Side-chain chemistry of a minibinder against SoxS

This site on the regulatory protein SoxS from Alphaproteobacteria mixes exposed aromatic and aliphatic side chains with charges of both signs, spread over a strand, loops and helices. A binder has to cover the oily parts while compensating any polar group that it takes away from water. All structures and binding outcomes here are computed, not measured.

The target sequence is: MMSRFTATLFLLLAFAGSAKAAELIMYEQAGCAWCKRFNAEIAPAWPKTEQGKRAPLRRVDIHEPVPEDLANIAIERFTPTFVLVEEGKEIARLRGYPGDEFFWHLIDDMLAKLDQ

The starting design, a helical minibinder of 93 residues, is: DEDIEKYAEELLELFEEGKEKEIEKLLKKLGIDVSVEALMEAYDDYKKTGDIDFFIGFLFVLLYNANAFDGKDQKKMIKIYKKVKKKYKKKQQ

The two are predicted to dock like this:
Amino acid sequence: MMSRFTATLFLLLAFAGSAKAAELIMYEQAGCAWCKRFNAEIAPAWPKTEQGKRAPLRRVDIHEPVPEDLANIAIERFTPTFVLVEEGKEIARLRGYPGDEFFWHLIDDMLAKLDQ
Amino acid sequence: DEDIEKYAEELLELFEEGKEKEIEKLLKKLGIDVSVEALMEAYDDYKKTGDIDFFIGFLFVLLYNANAFDGKDQKKMIKIYKKVKKKYKKKQQ
């Protein structure tokens, strides 16, 4: 019993040390038709995909104050816009949602930048 | 198909040359309701980062969303996108 708790604690600490994981920031707003399409077509599956595990989805409403940890990311008013961030730094920015098939093509190109 | 490729290439040339009035005219013709100023800012940002592929991708999003290309197969759009991207990168060499 005690060894299992100790092992769990070490795994949690190791996972916390991986706080360098990327995030996919989605800039969104109410009334955005293409945001609604993304929410229906991609978002439900995103956390279960390899892409979503590499870059968990984080939503930012463009009409709300900018989160402090994103202060260095360039402001975006076009929605939806997807910004890949690693350690507070913008890696790439995909403006717009062109439907599910084209989205996967473009997002894979963007995520490939993490392997460079 | 051929019209999408031609318009994307024409837009890219106009952005490279900074011809804002000509860009505005073509956007209006295509039914794209996004300010030229916003698009020039996006172009300049991608040019600075070397990410012109994503600017080309943005142009294709705008072309697709403008309903000028209703019923276009996304697979066909991806093929044309790749062709335009390849042609553009050759011209930059």
């Amino acid at each position: 019993m005690m060894s299992r708790f100790t092992a769990t604690l070490f795994l949690l600490l190791a996972f916390a040390g991986s706080a360098k994981a990327a995030e996919l920031i989605m800039y969104e707003q109410a009334g955005c038709a293409w945001c609604k399409r993304f929410n229906a077509e991609i978002a439900p599956a995103w956390p279960k995909t390899e892409q979503g595990k590499r870059a968990p989805l984080r939503r930012v409403d463009i009409h709300e104050p900018v989160p402090e940890d994103l202060a260095n990311i360039a402001i975006e008013r076009f929605t939806p816009t997807f910004v890949l961030v690693e350690e507070g730094k913008e890696i790439a920015r995909l403006r717009g949602y062109p439907g599910d098939e084209f989205f996967w093509h473009l997002i894979d190109d963007m995520l490939a930048k993490l392997d460079q | 198909d051929e019209d999408i490729e031609k318009y994307a290439e024409e837009l890219l040339e106009l952005f490279e040359e900074g011809k804002e009035k000509e860009i505005e005219k073509l956007l209006k013709k295509l039914g794209i309701d996004v300010s030229v100023e916003a698009l020039m800012e996006a172009y300049d940002d991608y040019k600075k980062t070397g990410d012109i592929d994503f600017f080309i991708g943005f142009l294709f999003v705008l072309l697709y969303n403008a309903n000028a290309f209703d019923g276009k197969d996304q697979k066909k759009m991806i093929k044309i996108y790749k062709k335009v991207k390849k042609k553009y990168k050759k011209k930059q060499q």

Binder helix 3 lies against the target strand at R93 and R95. Helix 4 runs from target M110 across the G96 to P98 loop toward W34, and helix 5 meets the target helix carrying E101, F102 and H105. Mutations are always in the binder, and each mutant is compared with the reference, the best design so far, which is initially the starting design.

F54E puts an acid in place of a helix 4 ring that rests against target D109, M110 and K113. Predicted affinity decreases. The glutamate touches target A92 and hydrogen bonds to the R93 backbone, but it sits near the like charge of E90. Binder Y64 also loses target W34, and binder I78 loses target E101. The hydrogen bond probably cannot repay the lost packing and the repulsion.

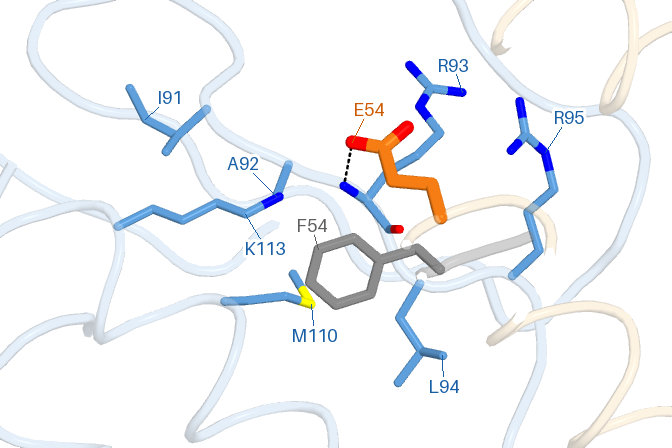
F54E near target A92, R93, M110 and K113, with the old side chain in gray, the new one in orange and target residues in blue. Dashes in these pictures mark polar contacts in a single prediction; some don't hold up in repeat predictions, and the text doesn't count them.

A38T changes a helix 3 alanine that has no consistent contact with the target. Predicted affinity is essentially unchanged, and the mutation is not kept. The threonine finds no partner either. Binder F54 gains contact with target A92, and binder K75 packs against target E101, without evident benefit.

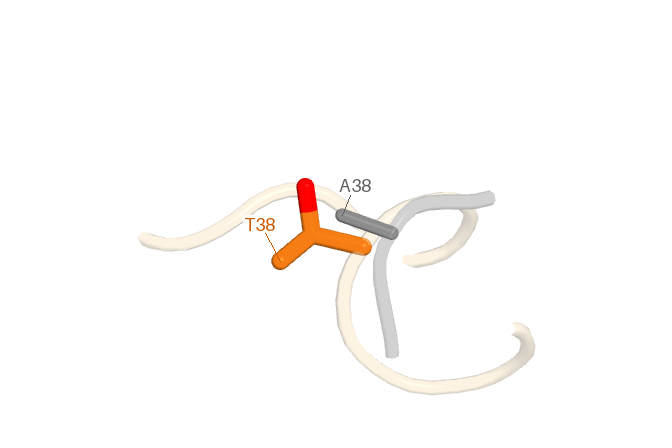
A38T, with no target residue near enough to be drawn.

D51P/F58L/Q74N/K75D touches several regions. Binder D51, in a loop, and K75, on helix 5, form salt bridges with target K113 and E101 respectively. Binder F58 lies against target F78 and R95, while binder Q74 hydrogen bonds to target D100 and the backbone of E101 and F102. This mutant is expected to be a much weaker binder. It has no reliably modelled pose, so its contacts cannot be read. Placing an acid opposite target E101 and shortening the amide at 74 are plausible costs, but neither is isolated.

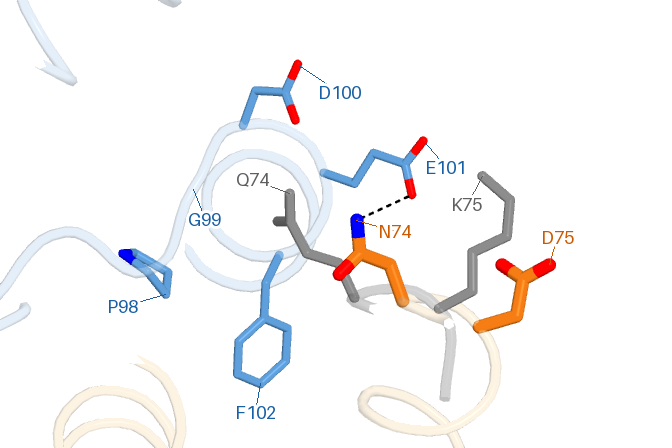
Q74N and K75D with target residues P98 through F102.

F54Q replaces the ring lying on target D109, M110 and K113 with a neutral amide. Predicted affinity falls. The glutamine only grazes those residues, along with target A92, R93 and L106. Since an uncharged replacement also suffers, loss of the hydrophobic ring probably explains at least part of the glutamate result.

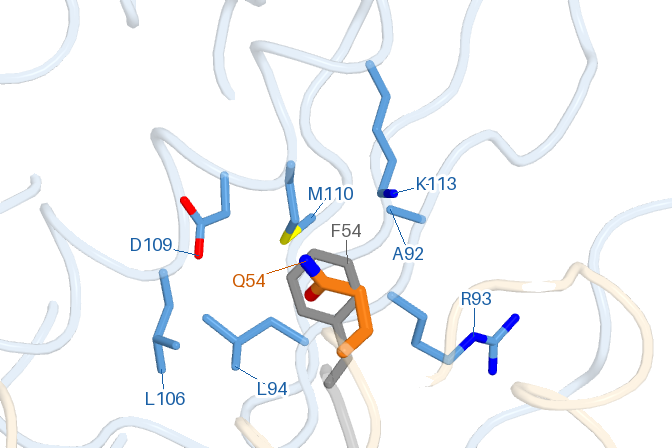
F54Q among target A92, R93, L106, D109, M110 and K113.

K82L alters a helix 5 lysine that just brushes target H105. The mutant is expected to bind about as well as the reference, which stays in place. Leucine makes the same glancing contact, so its hydrophobic surface apparently goes unused.

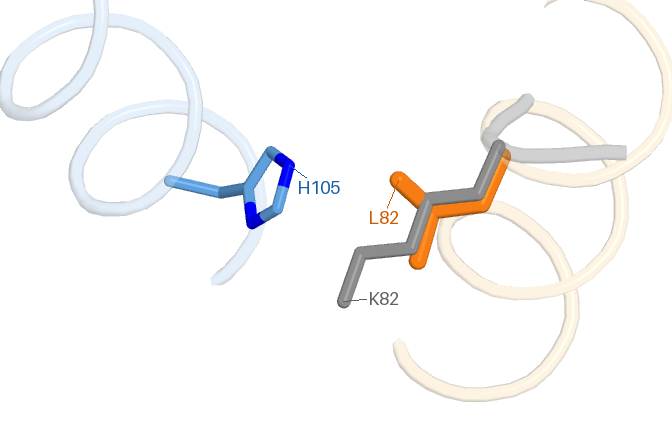
K82L beside target H105.

F58M exchanges the helix 4 ring that meets target F78 and R95 for a flexible thioether. Predicted affinity decreases sharply. Methionine keeps target R95 but loses F78, and R95 in turn loses its packing with binder A42 and its salt bridge with binder D45. The ring may therefore both supply an aromatic contact and hold the arginine where helix 3 can reach it.

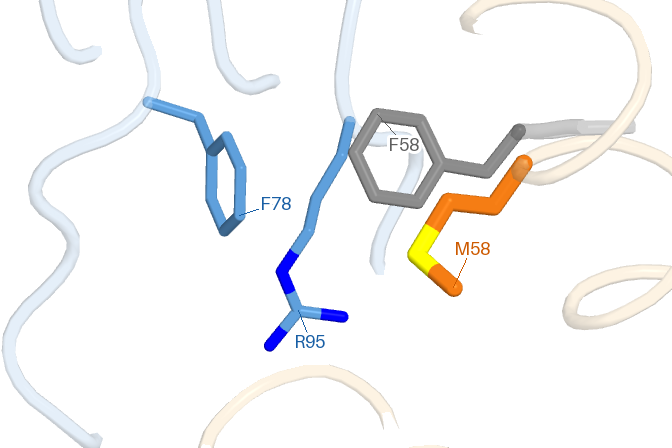
F58M with target F78 and R95.

A42R/F58W/I78N/Y81M changes both flanks of the interface. Binder A42 and F58 touch target R95, with F58 also on target F78. Binder I78 and Y81 together cover target E101, F102, H105 and L106. The result is expected to be a far weaker binder, and no dependable arrangement of the complex emerges. An arginine facing an arginine, a bulkier ring and poorer hydrophobic cover from helix 5 could each contribute.

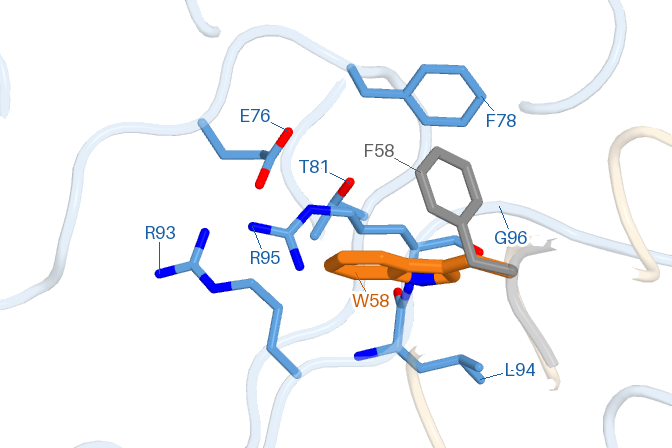
F58W, with the mutant laid onto the earlier design's pose, near target F78, R93, R95 and G96.

V61T swaps a methyl for a hydroxyl on a helix 4 residue that sits against target G96 and P98. Predicted affinity increases, and this mutant becomes the reference. Threonine retains those contacts and adds target Y97. Binder N65 now hydrogen bonds to the Y97 backbone, and binder F54 reaches target A92. A likely reading is that threonine preserves valine's branched shape while better suiting the polar backbone of the loop, although it shows no hydrogen bond of its own to the target.

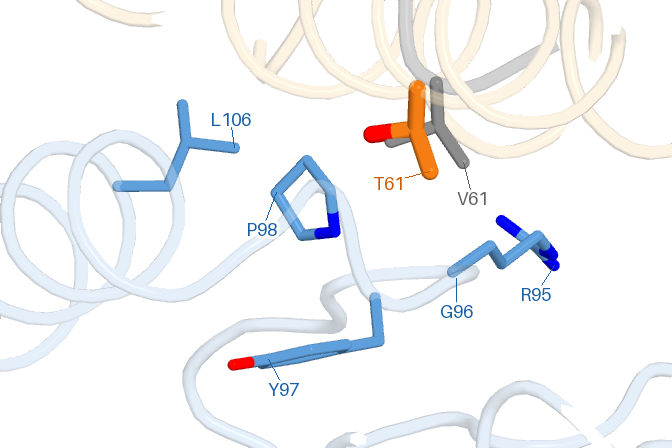
V61T against target G96, Y97 and P98.

I52A/F54E/N65M/D70P is built on that T61 reference. Binder I52 and D70 have no stable target partners, F54 covers target A92, D109, M110 and K113, and binder N65 touches target W34 and bonds to the Y97 backbone. Predicted affinity drops steeply. E54 again bonds to the target R93 backbone close to E90, and binder Y46 loses its packing on target R93 and R95. M65 gives up the hydrogen bond and contacts target W34, F78 and G96. F54E is a probable contributor, but its smaller effect alone suggests that the other changes matter too.

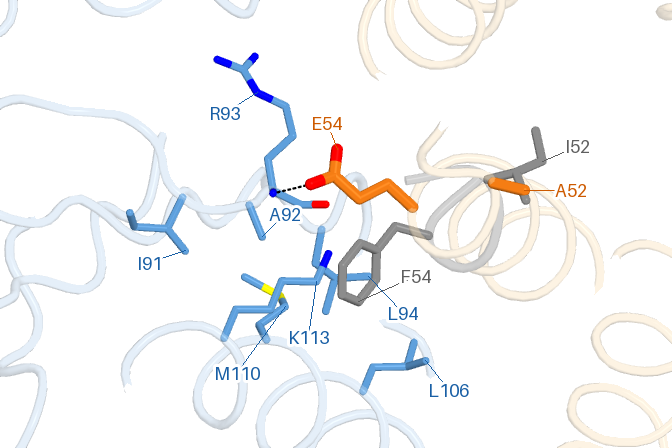
F54E and I52A with target A92, R93, M110 and K113.

In D45E/F54L/T61S/Q74K, the outgoing residues provide, in order, a salt bridge to target R95, cover around M110, packing on G96 through P98, and hydrogen bonds to D100 through F102. A much weaker binder is predicted. E45 keeps its bridge, but L54 touches only target M110 and S61 only target P98. K74 trades the hydrogen bond network for a salt bridge with target D100. The interface seems to thin in several places at once, and the blame cannot be apportioned.

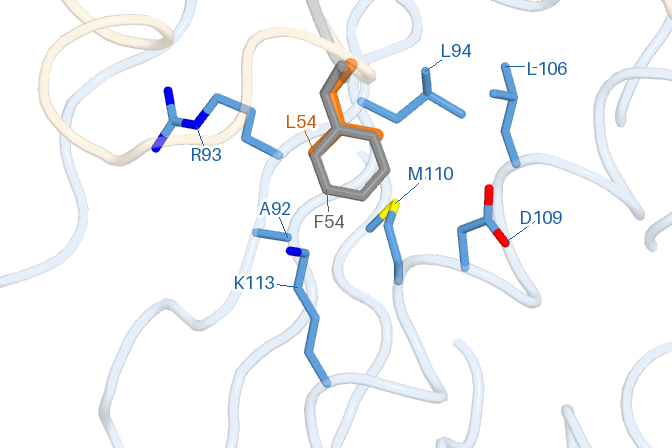
F54L near target A92, D109, M110 and K113.

Y46D removes a helix 3 tyrosine that lies on target R93 and R95, hydrogen bonding to R95 and to the backbone of R93. Predicted affinity holds about level, and the reference keeps its tyrosine. The aspartate forms a salt bridge with target R95, which plausibly offsets the lost contacts.

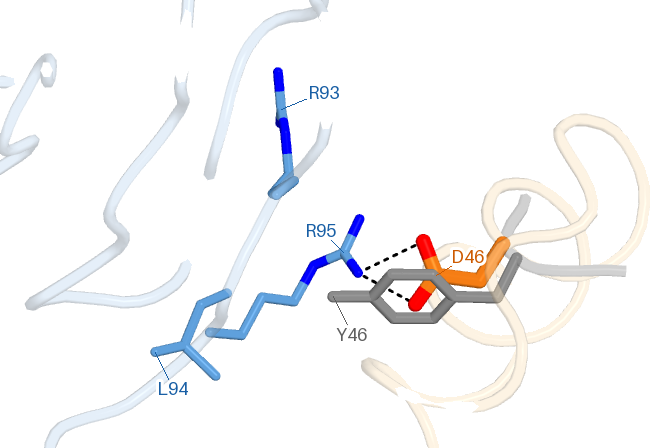
Y46D beside target R93, L94 and R95.

Y81L puts an aliphatic side chain in place of the helix 5 ring spanning target F102, H105 and L106. Predicted affinity decreases greatly. Leucine reaches only F102. Farther away, binder T61 and N65 lose their contacts with target Y97, and binder Y64 loses target W34. The ring may help seat the whole binder, given that its removal is felt on helix 4.

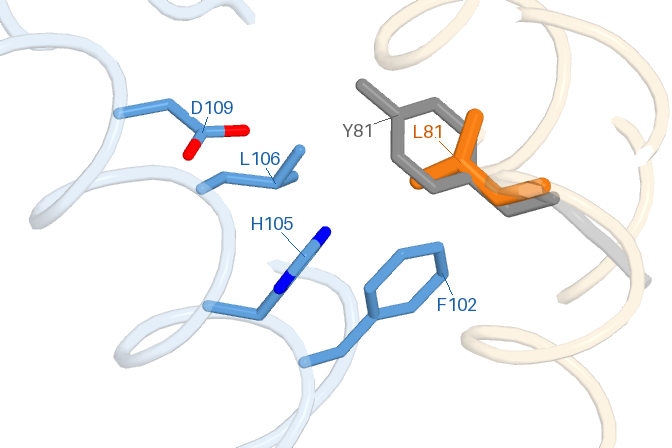
Y81L with target F102, H105 and L106.

Y81F removes just the hydroxyl from that same tyrosine on target F102, H105 and L106. Expected binding is about the same, and the reference stands. Phenylalanine preserves all of those contacts. Set beside the leucine result, this suggests that the ring does the work and the hydroxyl is dispensable.

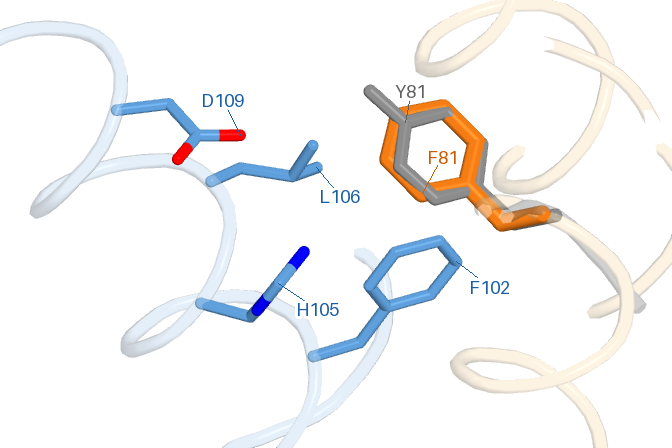
Y81F with target F102, H105 and L106.

N65F replaces the helix 4 amide that touches target W34 and hydrogen bonds to the Y97 backbone. The mutant is expected to be a weaker binder. Phenylalanine still meets W34 but cannot make the hydrogen bond, and binder L62 loses target F78. A rigid, bulky ring may disturb the neighboring packing while offering little in return.

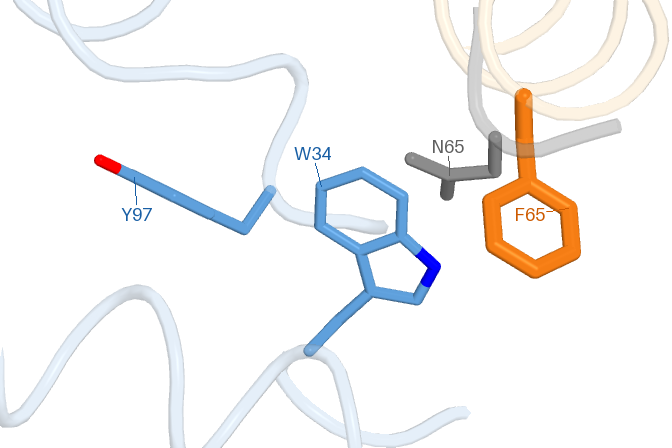
N65F near target W34 and Y97.

K82M changes the lysine that skims target H105 to methionine. Predicted affinity shows no real change, and the mutation is not carried forward. Methionine does settle against H105, but a closer contact at this peripheral position seems to be worth little.

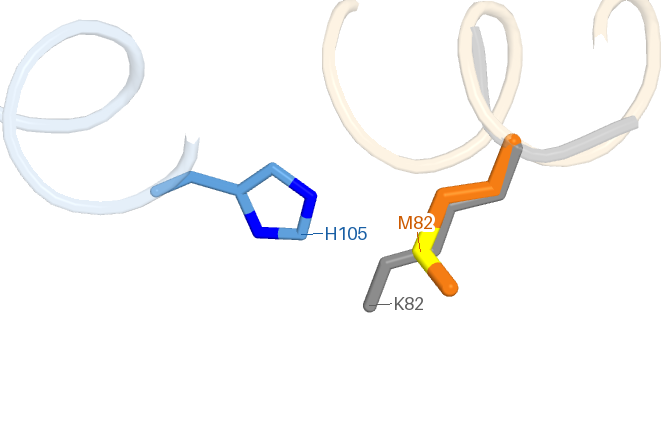
K82M beside target H105.

A38T/G57A/L63M/N65M alters helices 3 and 4. Binder A38 and L63 make no lasting target contact, G57 scarcely reaches target L106, and binder N65 engages target W34 and the Y97 backbone. This mutant is expected to be a stronger binder and becomes the reference, with all its mutations retained. A57 now packs against target L106, M65 keeps W34 without the backbone bond, and binder Y64 gains a hydrogen bond to target R37. T38 and M63 remain without partners. Alanine could fill a small gap and also stabilize the helix relative to glycine, but no single mutation can be credited. A38T was neutral on its own, and the others are not tested singly.

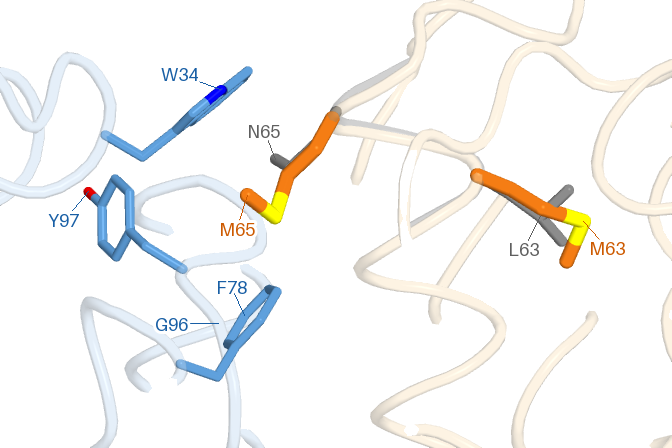
N65M and L63M with target W34, F78, G96 and Y97.

F54E is now made in this new reference, where the ring rests on target A92, D109 and M110. Predicted affinity decreases. The glutamate forms a salt bridge with target K113, touches A92 and bonds to the R93 backbone, yet remains near E90. Binder M65 gains target F78, while binder Y46 loses its packing on target R93. Even with a positive partner, the acid appears unable to replace the ring.

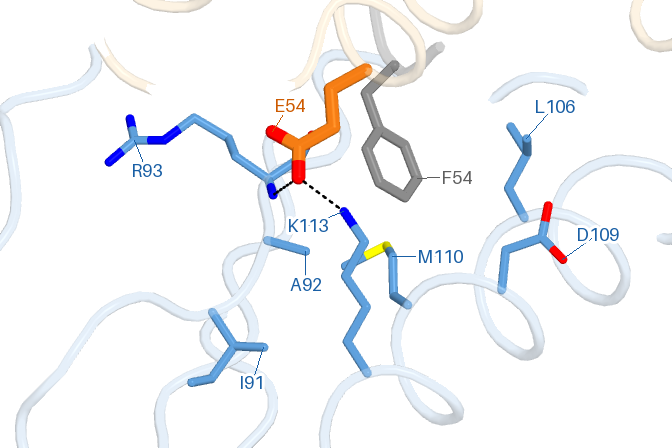
F54E among target A92, R93, D109, M110 and K113.

The best design overall is A38T/G57A/V61T/L63M/N65M, which is expected to be a much stronger binder than the start and has a confidently modelled interface. Its sequence is: DEDIEKYAEELLELFEEGKEKEIEKLLKKLGIDVSVETLMEAYDDYKKTGDIDFFIAFLFTLMYMANAFDGKDQKKMIKIYKKVKKKYKKKQQ

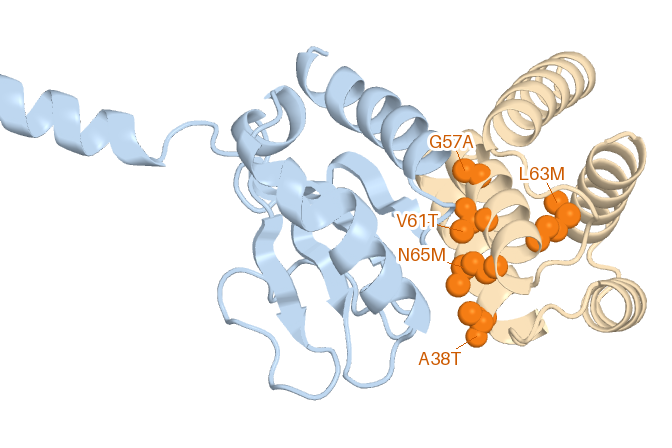
The whole final complex, with the target in pale blue, the binder in pale orange and side chains that differ from the start as orange spheres.

The predictions favor a binder anchored by aromatic rings: F54 over target A92 and M110, F58 against target F78 and R95, and tyrosine or phenylalanine at 81 across target F102, H105 and L106. Between these anchors they favor a small, branched, polar threonine at 61 against the G96 to P98 loop. Alanine at 57 on target L106 and methionine at 65 on target W34 are supported only as part of a combination.

Around this core, the best model keeps binder D45, D51 and K75 paired with target R95, K113 and E101, and binder Q74 bonded to the start of the target helix at D100, though their individual worth is untested. Binder positions 38, 46 and 82 tolerate the replacements tried. The predictions argue against a polar or acidic residue at 54, phenylalanine at 65 and, most strongly among the single mutations, giving up the ring at 58 or 81, even for another hydrophobic side chain.